# Fitting a minibinder to a ChrR-like cupin

An aspartate sits among leucines on the β-strands of our target, a ChrR-like cupin domain-containing protein from Pseudomonadota. Facing this site is a 63-residue minibinder with two helices.

Target sequence: MKINLLEAKDLDWQDYGADSRFAYPIGYSGALLGYDGDGHIDLLYRWEPGKYCHFHRHLCEVRSTVLKRSLEVITYEDGEEASSTVREAGSYSHMPEGDVHMERGGPEGALVLFNLHAPDGRLTEMLDESGNALKTLTVESVLKQFSH

Starting binder: MTEKELKRRMFEARHDEVVALVRESLAANPDYDENELIRDIAEILRDVHEVFDRLLRRLRRAR

Backbone model:
């Protein structure tokens, strides 16, 4: 079993910004830490202050730990916001697949570690505002995106 | 212990080590440098992986 860990100074951060397909202000970045070949993948995500990631549904088991600052998690049910929770540094969350939500950087942004387990290789679905799948993020697509 | 069980425990152990590091580091030094923290997490993940790779190789040889 092989894991490809990158040093912090060598991380390949992929930036995600304003996207005309969405009305909410997107501003975050992600970096791959490693992958073991058995569906276990470790990622870092970083949010700009007050900016959002894409609206999405998890297709795998997700463990996440807020490393710095704070992260707002906004959960949706039946197409409407059901709850909003702020996670401070040190907060751990373990979510099964199926949750539909978005995250938002706190007033100073957020740094979050994600430990994912996707035996079938499916990680997340990016959703439109009606909850329809636009794109599926897979282990294969992540490895391609972050390998160079 | 089966290979599947060992791999599951490896995943949980790398999470547990990272969570322990974060909690201890924030309690002792809330101003922990972000780049240093990222580096330390990557090192912990590699170390945990290496230990479990050793155990997995031993399990395979015993069978």
């Amino acid at each position: 079993m092989k894991i490809n860990l990158l040093e912090a100074k060598d991380l390949d951060w992929q930036d995600y910004g304003a996207d005309s397909r969405f009305a909410y202000p997107i501003g975050y970045s992600g970096a791959l830490l490693g992958y073991d070949g058995d569906g276990h993948i470790d990622l870092l995500y970083r949010w700009e202050p007050g900016k959002y990631c894409h609206f999405h549904r998890h297709l795998c088991e997700v463990r996440s730990t807020v490393l710095k600052r704070s992260l707002e998690v906004i959960t949706y049910e039946d197409g409407e916001e059901a709850s909003s929770t702020v996670r401070e540094a040190g907060s751990y969350s373990h979510m099964p697949e199926g949750d539909v939500h978005m995250e938002r950087g706190g007033p100073e942004g957020a740094l979050v570690l994600f430990n994912l387990h996707a035996p079938d290789g499916r990680l997340t679905e990016m959703l439109d505002e009606s909850g329809n799948a636009l794109k599926t993020l897979t282990v294969e697509s992540v490895l391609k995106q972050f390998s160079h | 212990m089966t290979e599947k069980e060992l791999k599951r425990r490896m995943f949980e152990a790398r999470h547990d080590e990272v969570v322990a590091l974060v909690r201890e580091s924030l309690a002792a030094n809330p101003d922990y440098d972000e780049n240093e923290l990222i580096r330390d997490i990557a090192e912990i993940l590699r170390d945990v992986h290496e230990v479990f790779d050793r155990l997995l190789r031993r399990l395979r040889r015993a069978r």

All structures and binding outcomes here are computed, not measured in the lab. Each round alters the baseline, the best design so far. Residues belong to the binder unless marked as the target's.

## 1. E34G

E34, on helix 2, forms a salt bridge with target R69 and rests against target L111. The glycine variant is predicted to bind far worse and has no reliable pose, so E34 stays. Glycine removes both charge and packing surface, and probably loosens the helix too.

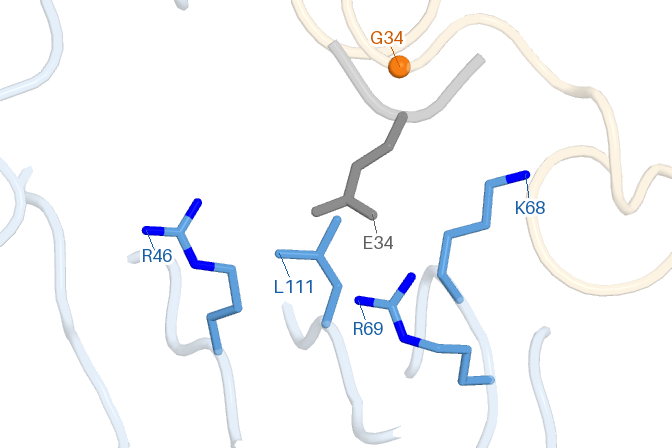
E34G overlaid on the earlier pose, with the old side chain gray, the new residue orange and target R46, K68, R69 and L111 blue. Throughout, dashed lines are the polar contacts of just the one model drawn; the text goes by what most predictions agree on, which may be fewer bonds.

## 2. R14L, H49K, D53I

R14 pairs with that aspartate, target D42. H49 lies against target M1 and I3, and D53 against target M1. It seems from the prediction that this variant binds far less strongly than the baseline, and it is dropped. It cannot be placed with confidence. Losing the salt bridge may contribute, but the swaps cannot be separated.

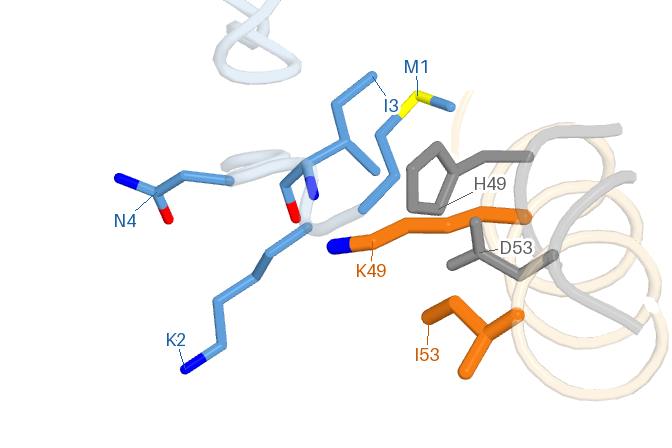
H49K and D53I overlaid on the earlier pose, near target M1 to N4.

## 3. R8K, Y32Q, R39E

R8 has no lasting contact, loop residue Y32 hydrogen-bonds through its backbone to target K68, and R39 grazes target A8. Modelling shows greatly improved binding, and all three swaps enter the baseline.

K8 remains unengaged and Q32 keeps the backbone bond. E39 settles against target E7 and A8, hydrogen-bonding to the latter's backbone. On helix 1, R14 and H15 gain hydrogen bonds to target H40 and R63, respectively. E39 plausibly helps despite the like charge on target E7, though it is never tested alone.

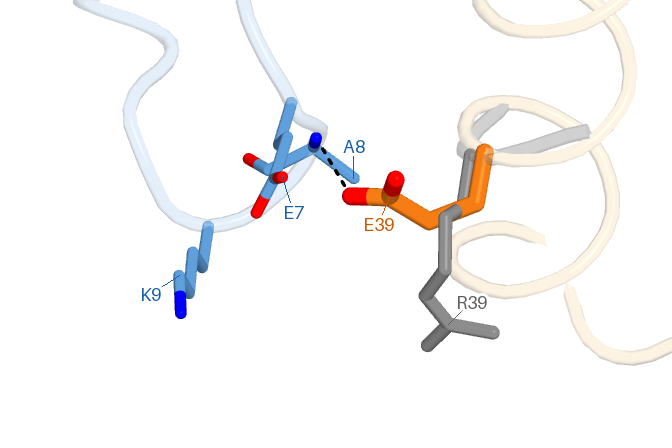
R39E beside target E7, A8 and K9.

## 4. A42E

A42, midway along helix 2, brushes target L5, L6 and L33. The variant is expected to associate about as readily as the baseline, so alanine stays. E42 reaches target E7, A8 and L33 and bonds to the target A8 backbone, while E39 stops packing there. The glutamates may simply be trading contacts.

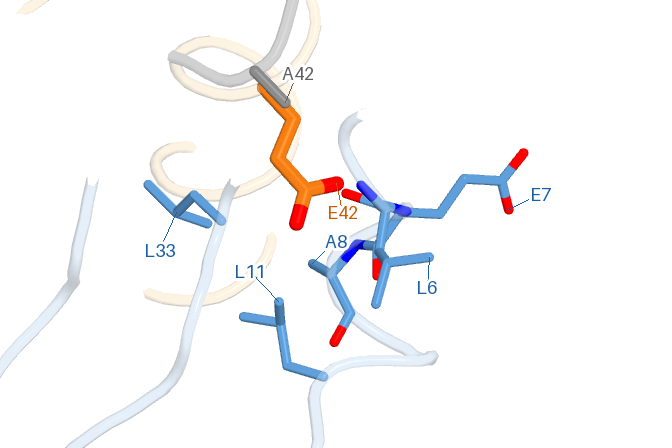
A42E with target E7, A8 and L33.

## 5. F11Y, L26I, I41V

F11 touches target D38 and H40, L26 touches target L67, and I41 meets target L67 and L113. Predicted binding after these swaps improves, making this the baseline.

The Y11 hydroxyl bonds to target D38, I26 spreads across target L67, A89 and G90, and the smaller V41 keeps both leucines. The helix 1 hydrogen bonds from round 3 disappear. Broader packing or the new bond may outweigh that loss.

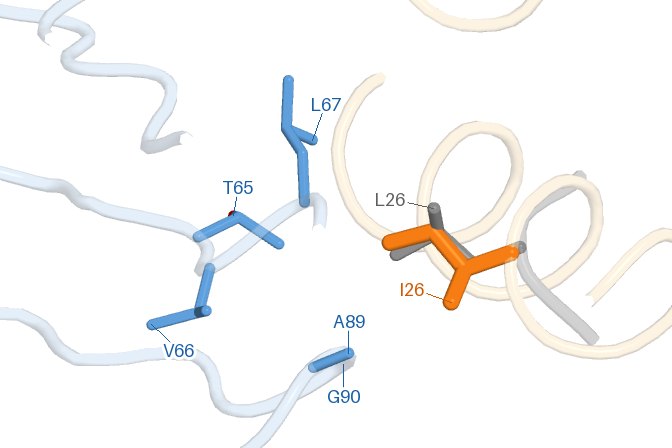
L26I with target L67, A89 and G90.

## 6. H15Y, L37W, E39K

H15 leans on target R63, L37 on target L67 and K68, and E39 holds the target A8 backbone. This variant is predicted to bind far worse, and the baseline stands.

Y15 and W37 keep the same partners, while K39 bonds to the backbone of target A8 and K9. Elsewhere, Y11 loses its bond to target D38, E34 a salt bridge to target R46, and I38 its contact with target A8. Tryptophan's bulk or the charge reversal may be shifting helix 2.

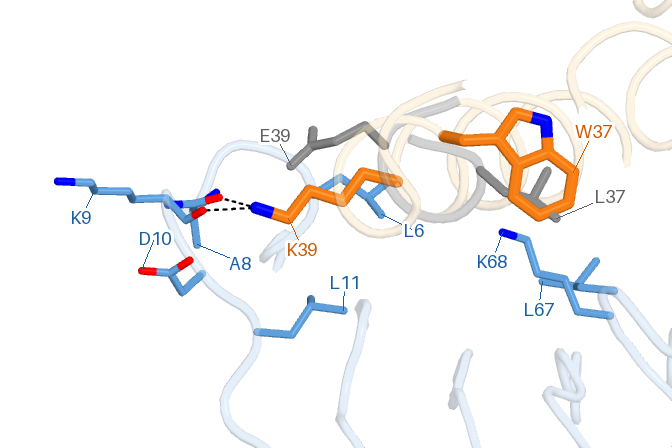
E39K and L37W with target A8, K9, L11, L67 and K68.

## 7. R14L, N35D, H49K

R14 now pairs with target D36. N35 skims target A8, and H49 skims target D36 and D42. The variant appears to bind far less strongly in the prediction, with no dependable pose, and is discarded. It shares R14L and H49K with round 2, casting suspicion on one or both.

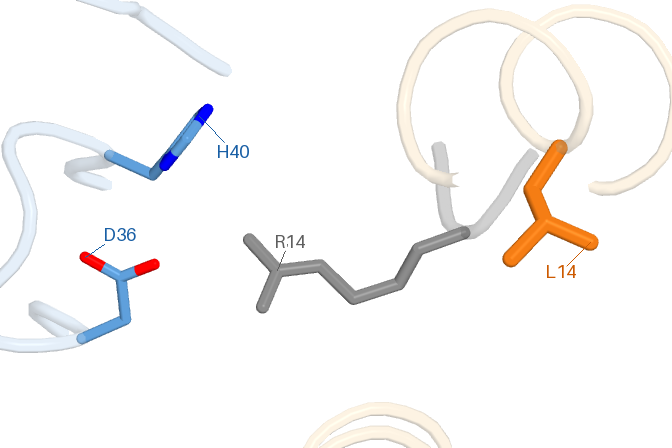
R14L overlaid on the earlier pose, near target D36 and H40.

## 8. I26Q, N35F, I38V

I26 covers target L67, A89 and G90, N35 just reaches target A8, and I38 nestles against target A8, L44 and L111. Modelling gives severely impaired binding and an uncertain placement, so nothing carries forward. Making one isoleucine polar and shortening another probably erodes hydrophobic packing, and phenylalanine could add crowding.

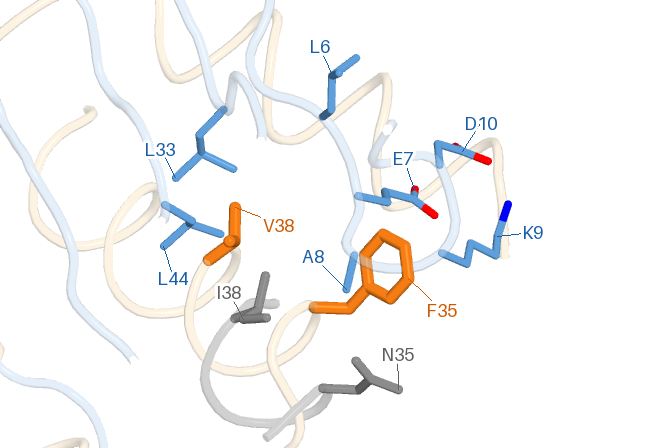
I38V and N35F overlaid on the earlier pose, near target A8, L33 and L44.

## 9. L37D, V41L, L45V

These residues line one face of helix 2: L37 meets target L67 and K68, V41 target L67 and L113, and L45 target L5, L33 and D42. The variant is expected to associate far less readily and is set aside. No trustworthy pose emerges. Burying a charge against leucine is a likely cost, though either reshaped side chain could also fit poorly.

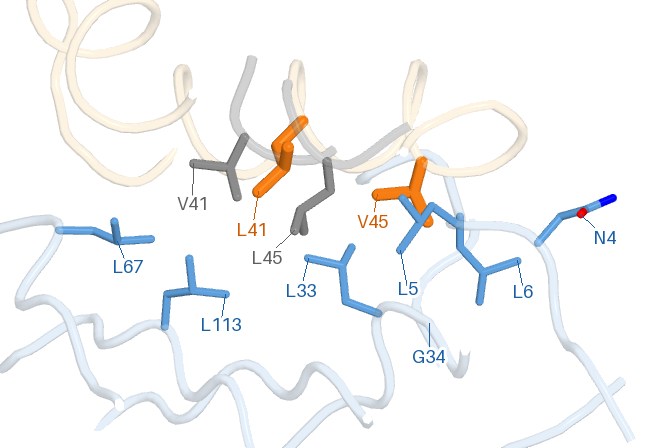
L45V and V41L overlaid on the earlier pose, near target L5, L33, L67 and L113.

## 10. H15R, V22I, N29Q

H15 contacts target R63, V22 lightly touches target T65, L67 and L113, and N29 has no regular partner. Predicted binding after these swaps is reduced, so the baseline holds. I22 and Q29 change little, but R15 puts positive charge beside target R63, and E39 loses its bond to target A8. Repulsion between the arginines is a reasonable suspect.

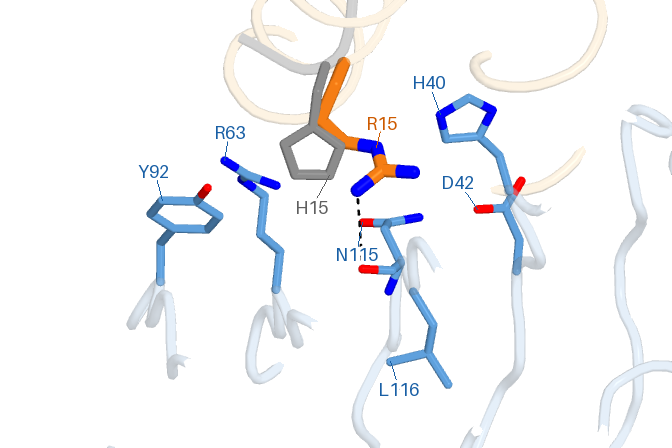
H15R with target D42, R63 and Y92.

## 11. H15Y

The histidine resting on target R63 now changes alone. The tyrosine variant is predicted to bind better and becomes the baseline.

Y15 hydrogen-bonds to target D42 and packs against target D42, R63 and N115. Helix 2 also engages the target's N-terminal stretch: A42 meets target L5, L45 meets target I3, and R46 bonds to that residue's backbone. Y11's bond to target D38 and R14's bridge to target D36 are lost. A long, neutral aromatic seems able to reach the aspartate without repelling the arginine. In round 6, its companion swaps probably masked this benefit.

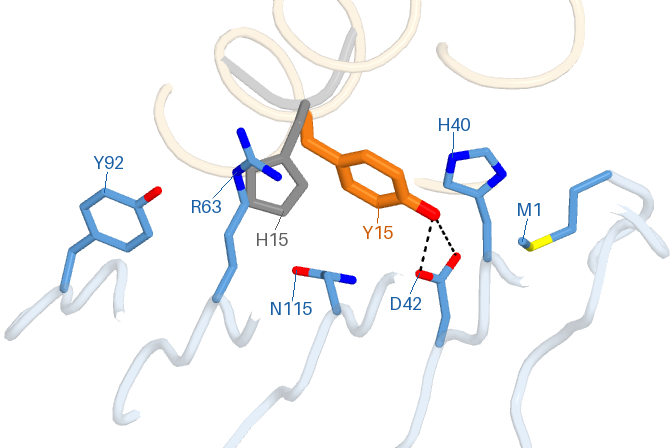
H15Y with target D42, R63 and N115.

## 12. D53Y

D53, late in helix 2, hydrogen-bonds to the backbone of target M1. The modelled variant seems to bind less strongly, so D53 stays. Y53 only grazes target D36. The new helix 2 contacts from round 11 vanish, while Y11 and R14 regain their old links. The aspartate may help tether the target's N-terminus.

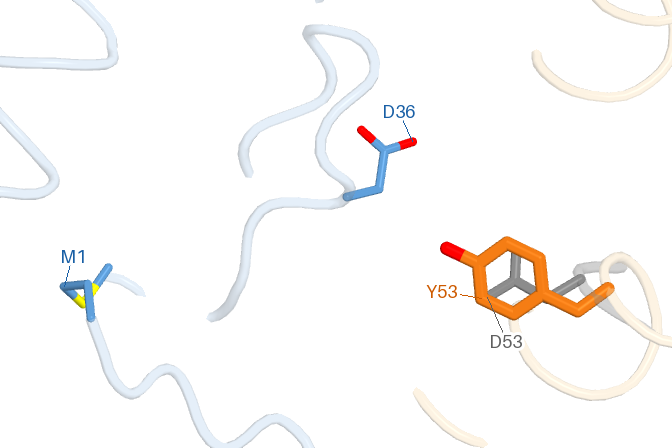
D53Y with target M1 and D36.

## 13. M10V, N35D, F52A

N35 rests on target A8, while M10 and F52 make no persistent target contact. Modelling indicates impaired binding, and the swaps are dropped. D35 keeps its partner, and V10 and A52 stay unengaged. Helix 1 gains salt bridges, but L45 releases target I3 and R46 loses its bonds to target I3 and L5. The edited residues' own contacts do not explain this.

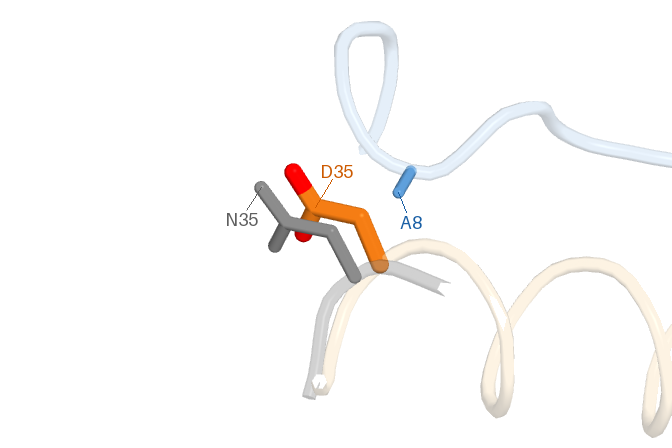
N35D beside target A8.

## 14. E3D, H49R, L56F

Only H49 steadily engages the target here, packing against target M1 and I3 and hydrogen-bonding to target D42. The variant is expected to associate less readily and is not kept. R49 merely brushes target N4, and A42, L45 and R46 lose their round 11 gains. D3 and F56 find no partner, suggesting that arginine is a poor fit for histidine's niche.

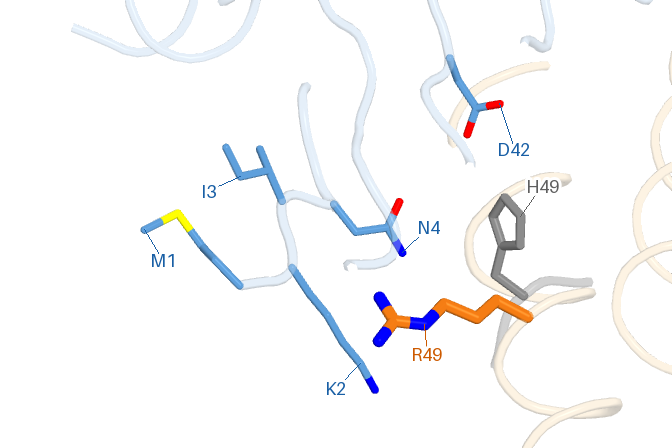
H49R with target M1, I3, N4 and D42.

## 15. E12D

E12, on helix 1, scarcely reaches target R63. Predicted binding after the swap is essentially unchanged, and E12 stays. D12 and D16 form salt bridges with target R63, and K8 with target E61, but D12 also approaches that glutamate. Repulsion and the cost of shedding water may cancel the gains.

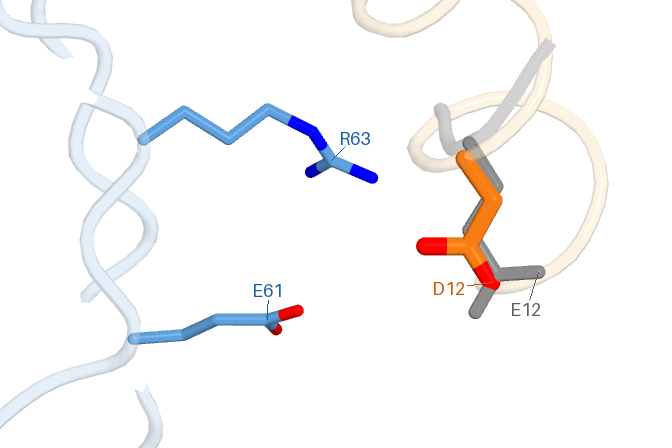
E12D with target E61 and R63.

## 16. R23Q

R23 bonds to the backbone of target G90 and lies against target Y92. This variant is predicted to bind about the same, leaving the baseline in place. Q23 keeps the hydrogen bond but not the packing, which therefore looks dispensable.

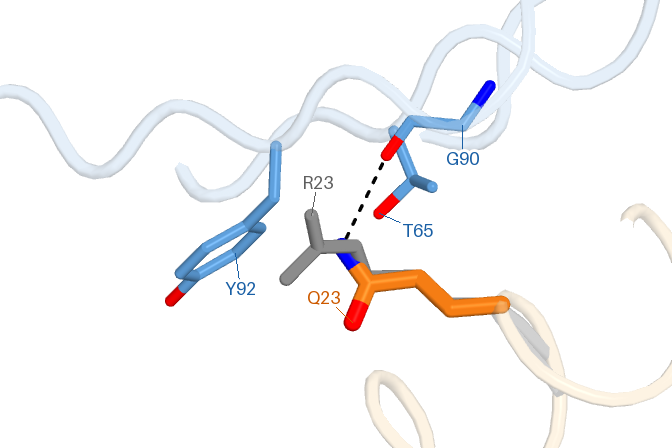
R23Q with target T65, G90 and Y92.

## 17. V19E

V19, on helix 1, sits against target Y92. The modelled variant appears to bind far less strongly and lacks a convincing pose, so valine stays. Glutamate probably forces a poorly solvated charge into a nonpolar contact.

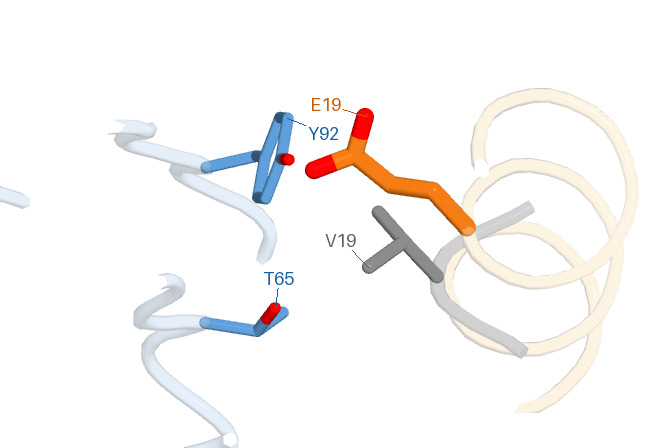
V19E overlaid on the earlier pose, near target T65 and Y92.

## The resulting design

The best design comes from round 11 and carries R8K, F11Y, H15Y, L26I, Y32Q, R39E and I41V. It is predicted to bind far better than the start, with a confidently modelled interface.

Final binder: MTEKELKKRMYEARYDEVVALVRESIAANPDQDENELIEDVAEILRDVHEVFDRLLRRLRRAR

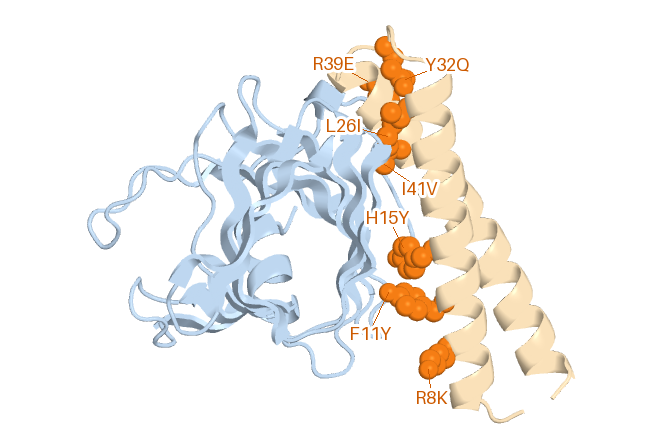
The final complex, with the target pale blue, the binder pale orange and side chains that differ from the start as orange spheres.

## What this target wants

The predictions favor a nonpolar face, built from V19, I26, L37, I38, V41 and L45, over the target's leucine-rich strands and its Y92. They also favor tyrosine at position 15 and probably histidine at 49, both reaching target D42. Around this core, they support glutamate at 34 for target R46 and R69, and side chains that hydrogen-bond to the target's N-terminal backbone: D53 and, less directly tested, E39 and R46.

They argue against charges on the nonpolar face, glycine at 34 and tyrosine at 53. Combined swaps also cast doubt on leucine at 14, tryptophan at 37, and lysine or arginine at 15, 39 or 49. Extra salt bridges at the rim bring no evident predicted gain.